# Mutating a minibinder against a bacterial phosphoesterase

Target, a bacterial phosphoesterase: MSSKKILVLSDSHGHLGFIADILKIELDNVDMVVHLGDAWFDMKPFIRQIKEKQKEIMMIRGNIDEMRGDPNTPFIPEVENIEINQKKIMLTHGHLFEVHNNIEKLKFAAFSNGSKIVLFGHTHQPMAKEMNGILFFNPGAVEDGIYAIISVGESTSYKHFKLKNLI

Starting binder: PIKASLSKEDYDELIRIIYSGDEEALKEFGREKFGVPDEYYVNASYRPDKGRITLSGLRLVDGEYRYVTYYIYKQ

In silico complex, binder last:
Amino acid sequence: MSSKKILVLSDSHGHLGFIADILKIELDNVDMVVHLGDAWFDMKPFIRQIKEKQKEIMMIRGNIDEMRGDPNTPFIPEVENIEINQKKIMLTHGHLFEVHNNIEKLKFAAFSNGSKIVLFGHTHQPMAKEMNGILFFNPGAVEDGIYAIISVGESTSYKHFKLKNLI
Amino acid sequence: PIKASLSKEDYDELIRIIYSGDEEALKEFGREKFGVPDEYYVNASYRPDKGRITLSGLRLVDGEYRYVTYYIYKQ
């Protein structure tokens, strides 16, 4: 079974230039792009480019997305699950699990769901912590120039990155 | 990002546009207040926790199309 590389973005908060710079650097290097919310609609101008390069894209609804009247937001999931190499991966923004307080509700949901990896955002804090056989992973905030790549195969590897020269 | 300011009236109007989800109104605002061309995508995010609005629009800079970001403050 081959690995899949995922570009993980979250919390861009209107910083389209940072998203554009990240894609210029990383899109050719990954199989899939995930945006964990706040805001999914920041990805709108990039969806075609990603698909034309034969890359998958998934977008998750964050709390800011729910406050805005975009007619497509109801079609963007709050929680999504994918499976890579027999590992169930839970995707969520995290606000529904109150992760700004602590991750206990998210841990319970992930355990109950049978997840091996949880990708979440909201806190703007990069995180990679394994607890009870589950990897809890936050890419940090694109508005801070921070993003991540995770490779999911027989083993899982990851790295956080920061854009240089933020303007 | 480029720092900018708006009158209280224009700032409050931009917030209303952002919450409305009206993309055409946002484009018109970007054109009139920031010179973002009509045909280019404009997006904005209200950040009350930072006391600003973040607005991005696509512009031609030195022969290359690039997103330009404004941090907009209330006067």
């Amino acid at each position: 079974m081959s690995s899949k590389k995922i570009l993980v973005l979250s919390d861009s908060h209107g910083h389209l230039g940072f998203i554009a710079d990240i894609l210029k650097i990383e899109l050719d290097n990954v199989d899939m792009v995930v945006h964990l919310g706040d805001a999914w609609f920041d990805m709108k101008p990039f969806i075609r480019q990603i698909k034309e390069k034969q890359k998958e894209i998934m977008m998750i609804r964050g709390n800011i997305d729910e406050m805005r009247g975009d007619p497509n937001t109801p079609f963007i999931p709050e929680v999504e699950n994918i499976e890579i190499n027999q590992k169930k991966i839970m995707l969520t923004h995290g606000h529904l699990f109150e992760v700004h307080n602590n991750i206990e509700k998210l841990k319970f949901a992930a355990f109950s769901n049978g997840s091996k990896i949880v990708l979440f955002g909201h806190t703007h804090q990069p995180m990679a912590k394994e607890m009870n056989g589950i990897l809890f992973f936050n890419p940090g905030a694109v508005e801070d120039g921070i993003y991540a790549i995770i490779s999911v195969g027989e083993s899982t590897s990851y790295k956080h990155f920061k854009l240089k020269n933020l303007i | 990002p480029i720092k900018a300011s708006l009158s209280k009236e224009d700032y409050d109007e931009l917030i209303r546009i952002i919450y409305s989800g009206d993309e055409e109104a946002l484009k018109e605002f970007g054109r009139e207040k920031f010179g973002v061309p009509d045909e280019y995508y404009v997006n904005a995010s209200y950040r009350p926790d930072k006391g600003r609005i973040t607005l991005s629009g696509l512009r031609l800079v030195d022969g290359e199309y690039r997103y330009v970001t404004y941090y907009i403050y209330k006067q």

Every structure and binding effect described here is computed, not measured.

1. Mutating Y to W at position 19 and S to Y at position 20 is predicted to hurt binding badly. W19 keeps the tyrosine's contact with target M67 and adds a backbone hydrogen bond to target G69, which position 20 only grazes before and after. These contacts do not explain the loss.

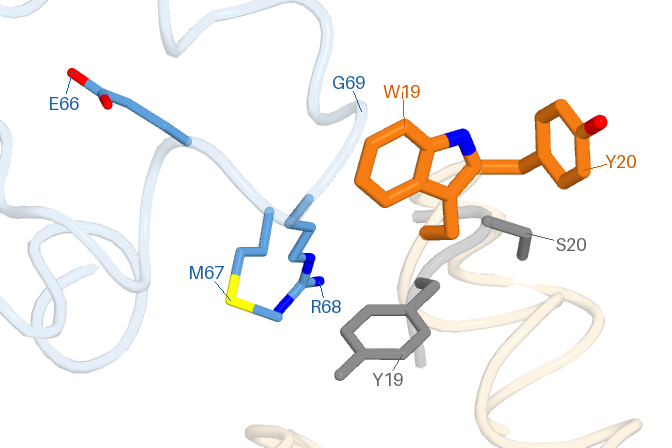
Y to W at 19 and S to Y at 20 near target M67 and G69, with old side chains gray, new ones orange and target residues blue. Dashes in these pictures mark polar contacts in a single prediction; the text follows the consensus of the predictions, so the two can differ.

2. Were the binder to take on G to Y at position 21 and S to H at position 56, the predicted result would be a large loss of binding. G21 lies beside target R68, G69 and D70, while S56 hydrogen-bonds to the backbone of target G14. The mutant cannot be placed reliably, and either larger side chain might be crowding the interface.

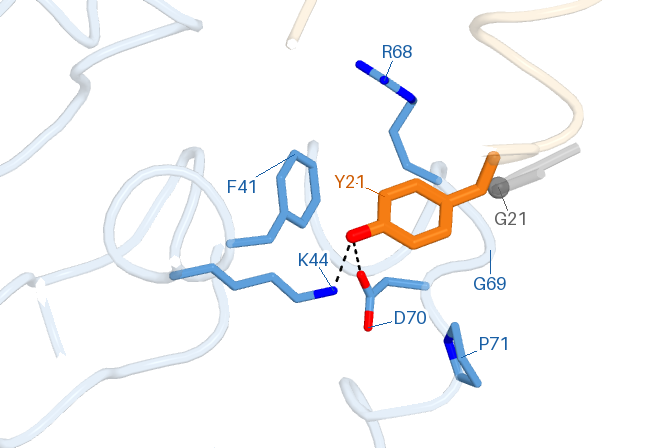
G to Y at 21, with target R68, G69 and D70.

3. The mutant with R to H at position 47 looks like a step backward in the prediction. Histidine still rests against target H13 and hydrogen-bonds to its backbone, but the salt bridge to target E143 is gone. A short, mostly neutral side chain probably cannot replace arginine's reach and charge.

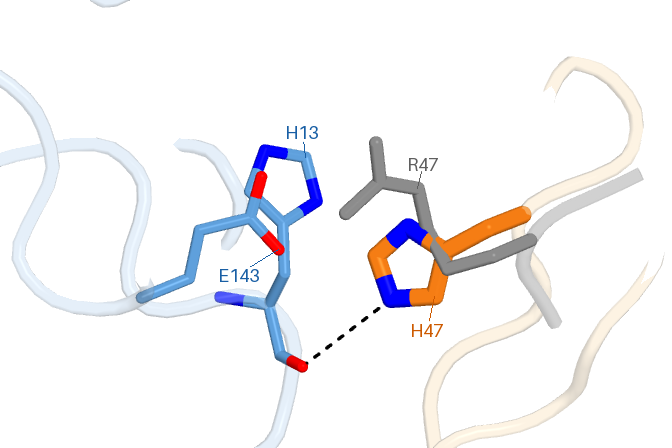
R to H at 47, with target H13 and E143.

4. With R to M at position 52 and Y to G at position 67, the binder is predicted to grip about as tightly as the baseline. R52 is peripheral, but removing the ring of Y67 gives up contact with target L16, G17, P45 and F46. New contacts may compensate: binder I18 with target R68, K50 with target E143, and L58 with target L16.

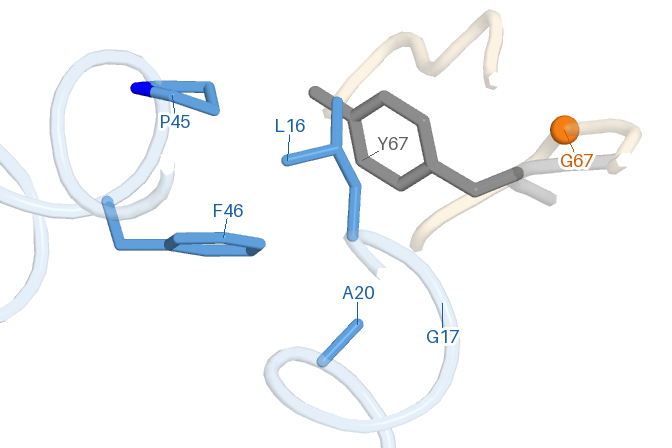
Y to G at 67, with target L16, G17, P45 and F46.

5. Relative to the baseline, P to Q at position 1 with G to N at position 51 seems to leave predicted binding about the same. The first residue leaves target I167 and only brushes target F18. Position 51, in the third strand, has no lasting target contact in either form.

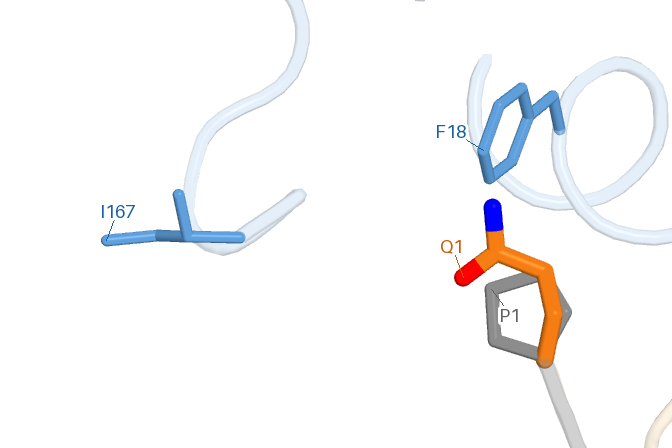
P to Q at 1, with target F18 and I167.

6. With P to M at position 1 and L to E at position 60, the modelled hold on the target is firmer. M1 trades target I167 for F18, whose ring suits a flexible, nonpolar side chain, and binder I18 gains packing and a backbone hydrogen bond with target R68. Position 60 makes no steady target contact at this stage. Credit cannot be divided between the mutations, and both enter the baseline.

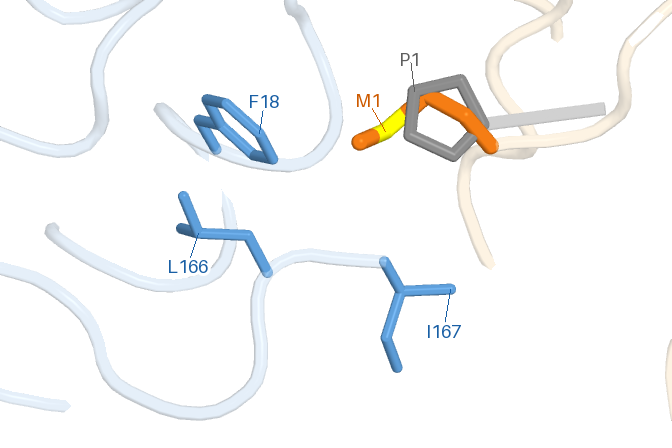
P to M at 1, with target F18 and I167.

7. Mutating I to V at position 18 and S to M at position 45 is predicted to weaken binding sharply. The shorter valine, in the first helix, all but loses target R68. M45, in the second strand, reaches beyond target H13 to F41 and I64, while binder Y19 and Y41 lose hydrogen bonds to the target backbone.

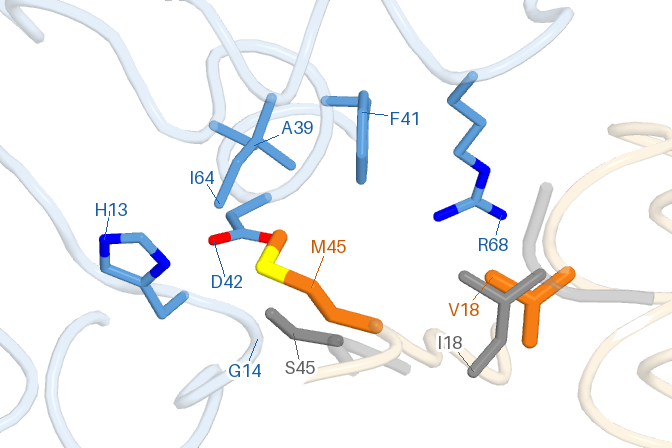
S to M at 45 and I to V at 18, with target H13, F41, I64 and R68.

8. Were the binder to take on S to M at position 45 alone, a large loss of binding would be expected. Methionine again adds target F41 and I64 to serine's contact with H13, but binder Y19 loses target M67 and Y67 loses target G17. This mutation is therefore harmful by itself, perhaps because its bulk shifts the binder out of place.

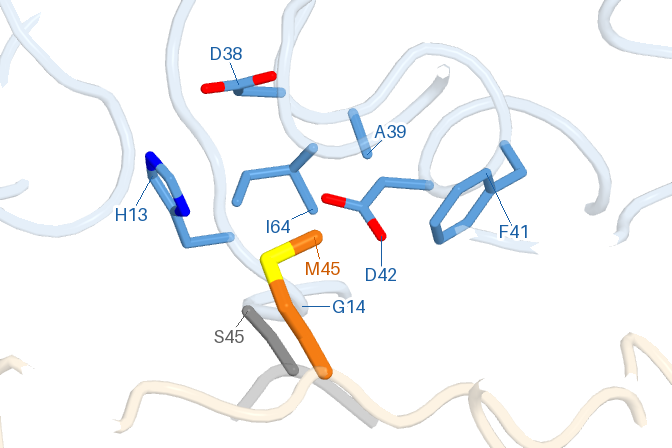
S to M at 45, with target H13, F41 and I64.

9. The mutant with E to N at position 23 and Y to W at position 41 looks far worse in the prediction. Uncharged N23, in the second helix, gives up the salt bridge to target K44. W41 keeps target K44 and P45 but loses L16 and the hydrogen bond to the target F41 backbone. Either loss could matter.

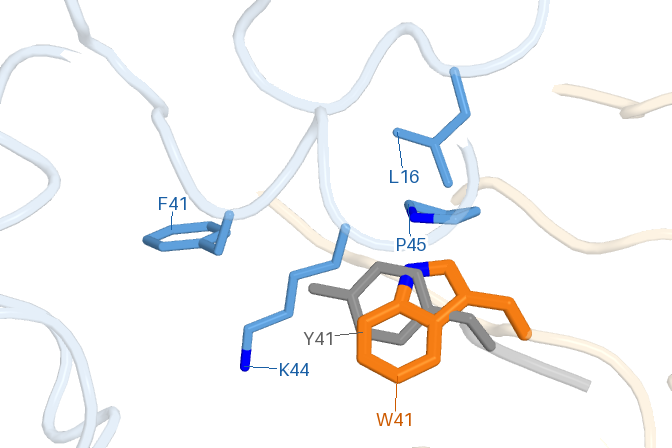
Y to W at 41, with target L16, F41, K44 and P45.

10. With N to Y at position 43 and T to N at position 54, the binder is predicted to grip much less tightly. Y43 touches more of the target and keeps a hydrogen bond to D42, but loses the one to R68. N54 swaps contact with target H15 for a hydrogen bond to the H13 backbone. Binder M1 and I18 also lose their contacts, suggesting a disturbed fit.

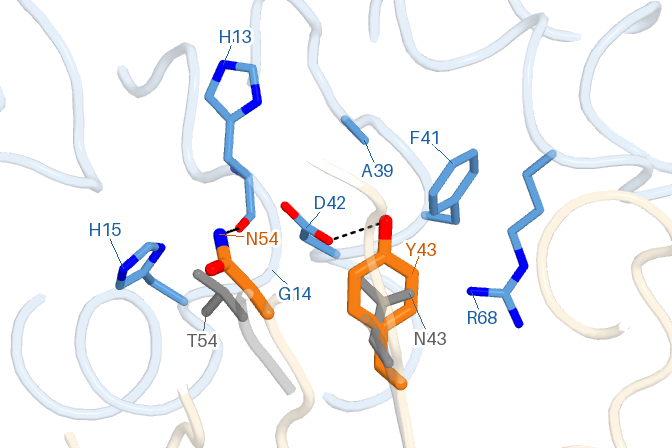
N to Y at 43 and T to N at 54, with target H13, H15, D42 and R68.

11. Relative to the baseline, M to V at position 1 with Y to F at position 19 strongly disfavors the modelled complex. V1 still meets target F18, and F19 keeps both the contact with target M67 and the backbone hydrogen bond to G69. The contacts leave this result unexplained.

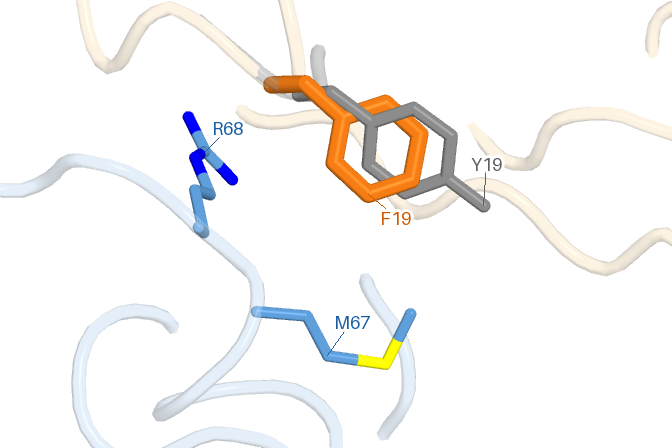
Y to F at 19, with target M67 and R68.

12. With G to Q at position 21, the predicted hold is far looser. Where glycine only skims the target, glutamine hydrogen-bonds to the backbone of target R68 and D70. However, binder Y19 loses target M67 and G69, and M1 loses target F18. This binder loop probably needs glycine's small size or backbone freedom, which would also fit mutant 2.

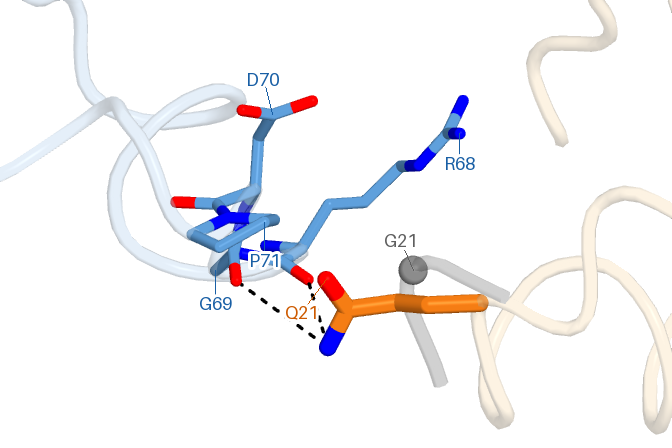
G to Q at 21, with target R68, G69 and D70.

13. Mutating N to S at position 43 is predicted to help binding. Serine keeps the contact with target L16 and the hydrogen bond to D42, but lets go of F41 and R68. Binder Y67 gains target A20. A smaller polar side chain may let the second strand settle more comfortably, and S43 joins the baseline.

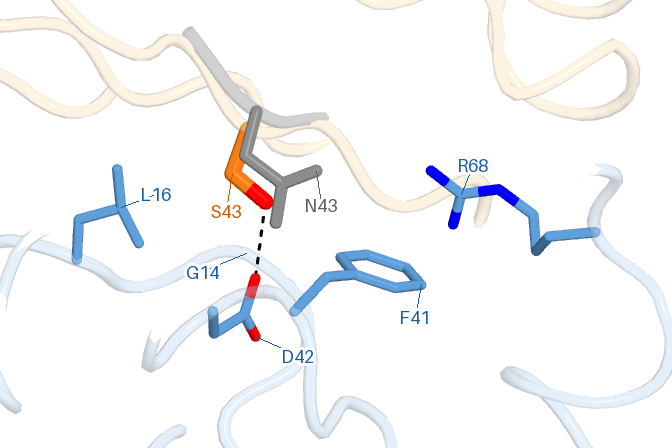
N to S at 43, with target L16, F41, D42 and R68.

14. Were the binder to take on S to Q at position 43 and A to E at position 44, predicted binding would fall steeply. Q43 regains target F41, and E44 replaces a backbone hydrogen bond to target R68 with a salt bridge. Meanwhile, binder Y19 loses target M67 and G69, and Y41 loses its hydrogen bond. Crowding along this strand is plausible, though neither mutation is isolated.

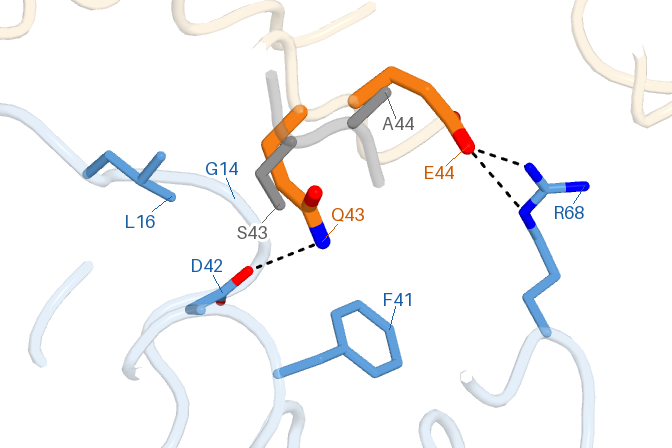
S to Q at 43 and A to E at 44, with target F41, D42 and R68.

15. The mutant with E to R at position 23 and S to A at position 56 looks like a large step backward in the prediction. Reversing the charge ends the salt bridge to target K44, and R23 only grazes target D70. A56 still touches target L16 but lacks the hydroxyl that hydrogen-bonds to the G14 and L16 backbone. Both losses may contribute.

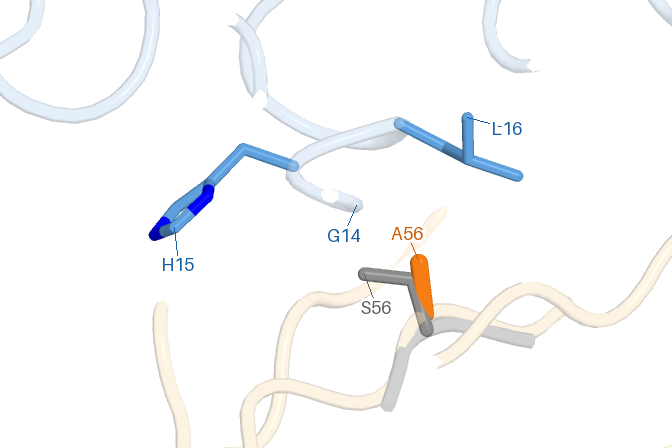
S to A at 56, with target G14, H15 and L16.

16. With Y to F at position 65 and R to Y at position 66, the binder is predicted to grip more tightly. Neither original residue holds a steady target contact, and Y66 makes none either. F65, in the fourth strand, now nestles against target A20, F46 and Q49. Binder L58 gains target L16, P45 and F46, while Y67 leaves L16. Better nonpolar packing is the likely reason, although the mutations are not tested separately. Both are kept.

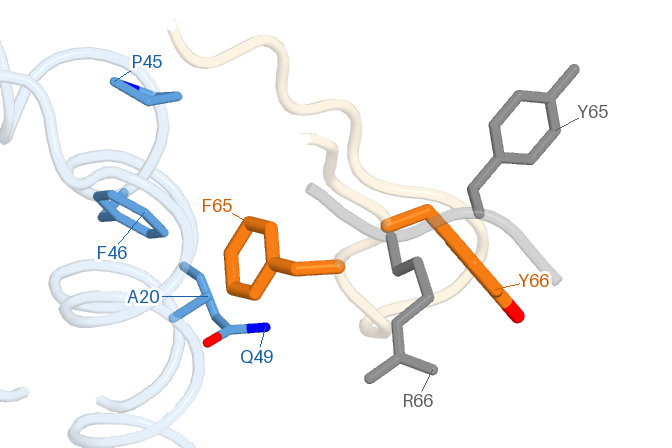
Y to F at 65 and R to Y at 66, with the old binder laid onto the new pose beside target A20, P45, F46 and Q49.

Mutant 16 is the best design overall, with a confidently modelled interface and far better predicted binding than the start. It carries P to M at position 1, N to S at 43, L to E at 60, Y to F at 65 and R to Y at 66.

Final binder: MIKASLSKEDYDELIRIIYSGDEEALKEFGREKFGVPDEYYVSASYRPDKGRITLSGLREVDGEFYYVTYYIYKQ

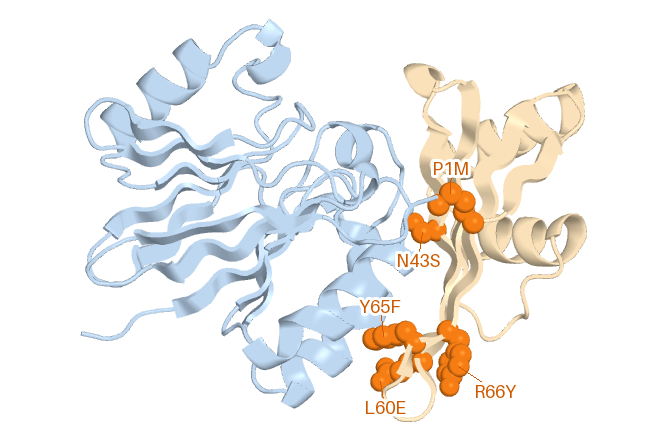
The final complex, with the target pale blue, the binder pale orange and side chains that differ from the start as orange spheres.

The predictions favor nonpolar and aromatic side chains over the target's L16, A20, P45 and F46, supplied by binder Y41, L58, F65 and Y67, although Y67 can be lost with little effect in mutant 4. Binder I18 and Y19 cover the target loop from M67 to G69, and T54 and Y71 meet target H15.

Small polar residues suit the binder's strands: S43 hydrogen-bonds to target D42, S45 to H13, and S56 to the G14 backbone. Complementary charges complete the interface, with binder R47 facing target E143, E23 facing K44 and, in the final model, E60 facing R48. The evidence is clearest for G21, S43, S45 and R47, where single mutations isolate the effect.

The predictions argue against added bulk at binder positions 21, 43 and 45, against losing the charge at 47 and, less certainly, against changing E23 or S56. An extra contact is a poor bargain when it costs others across the interface.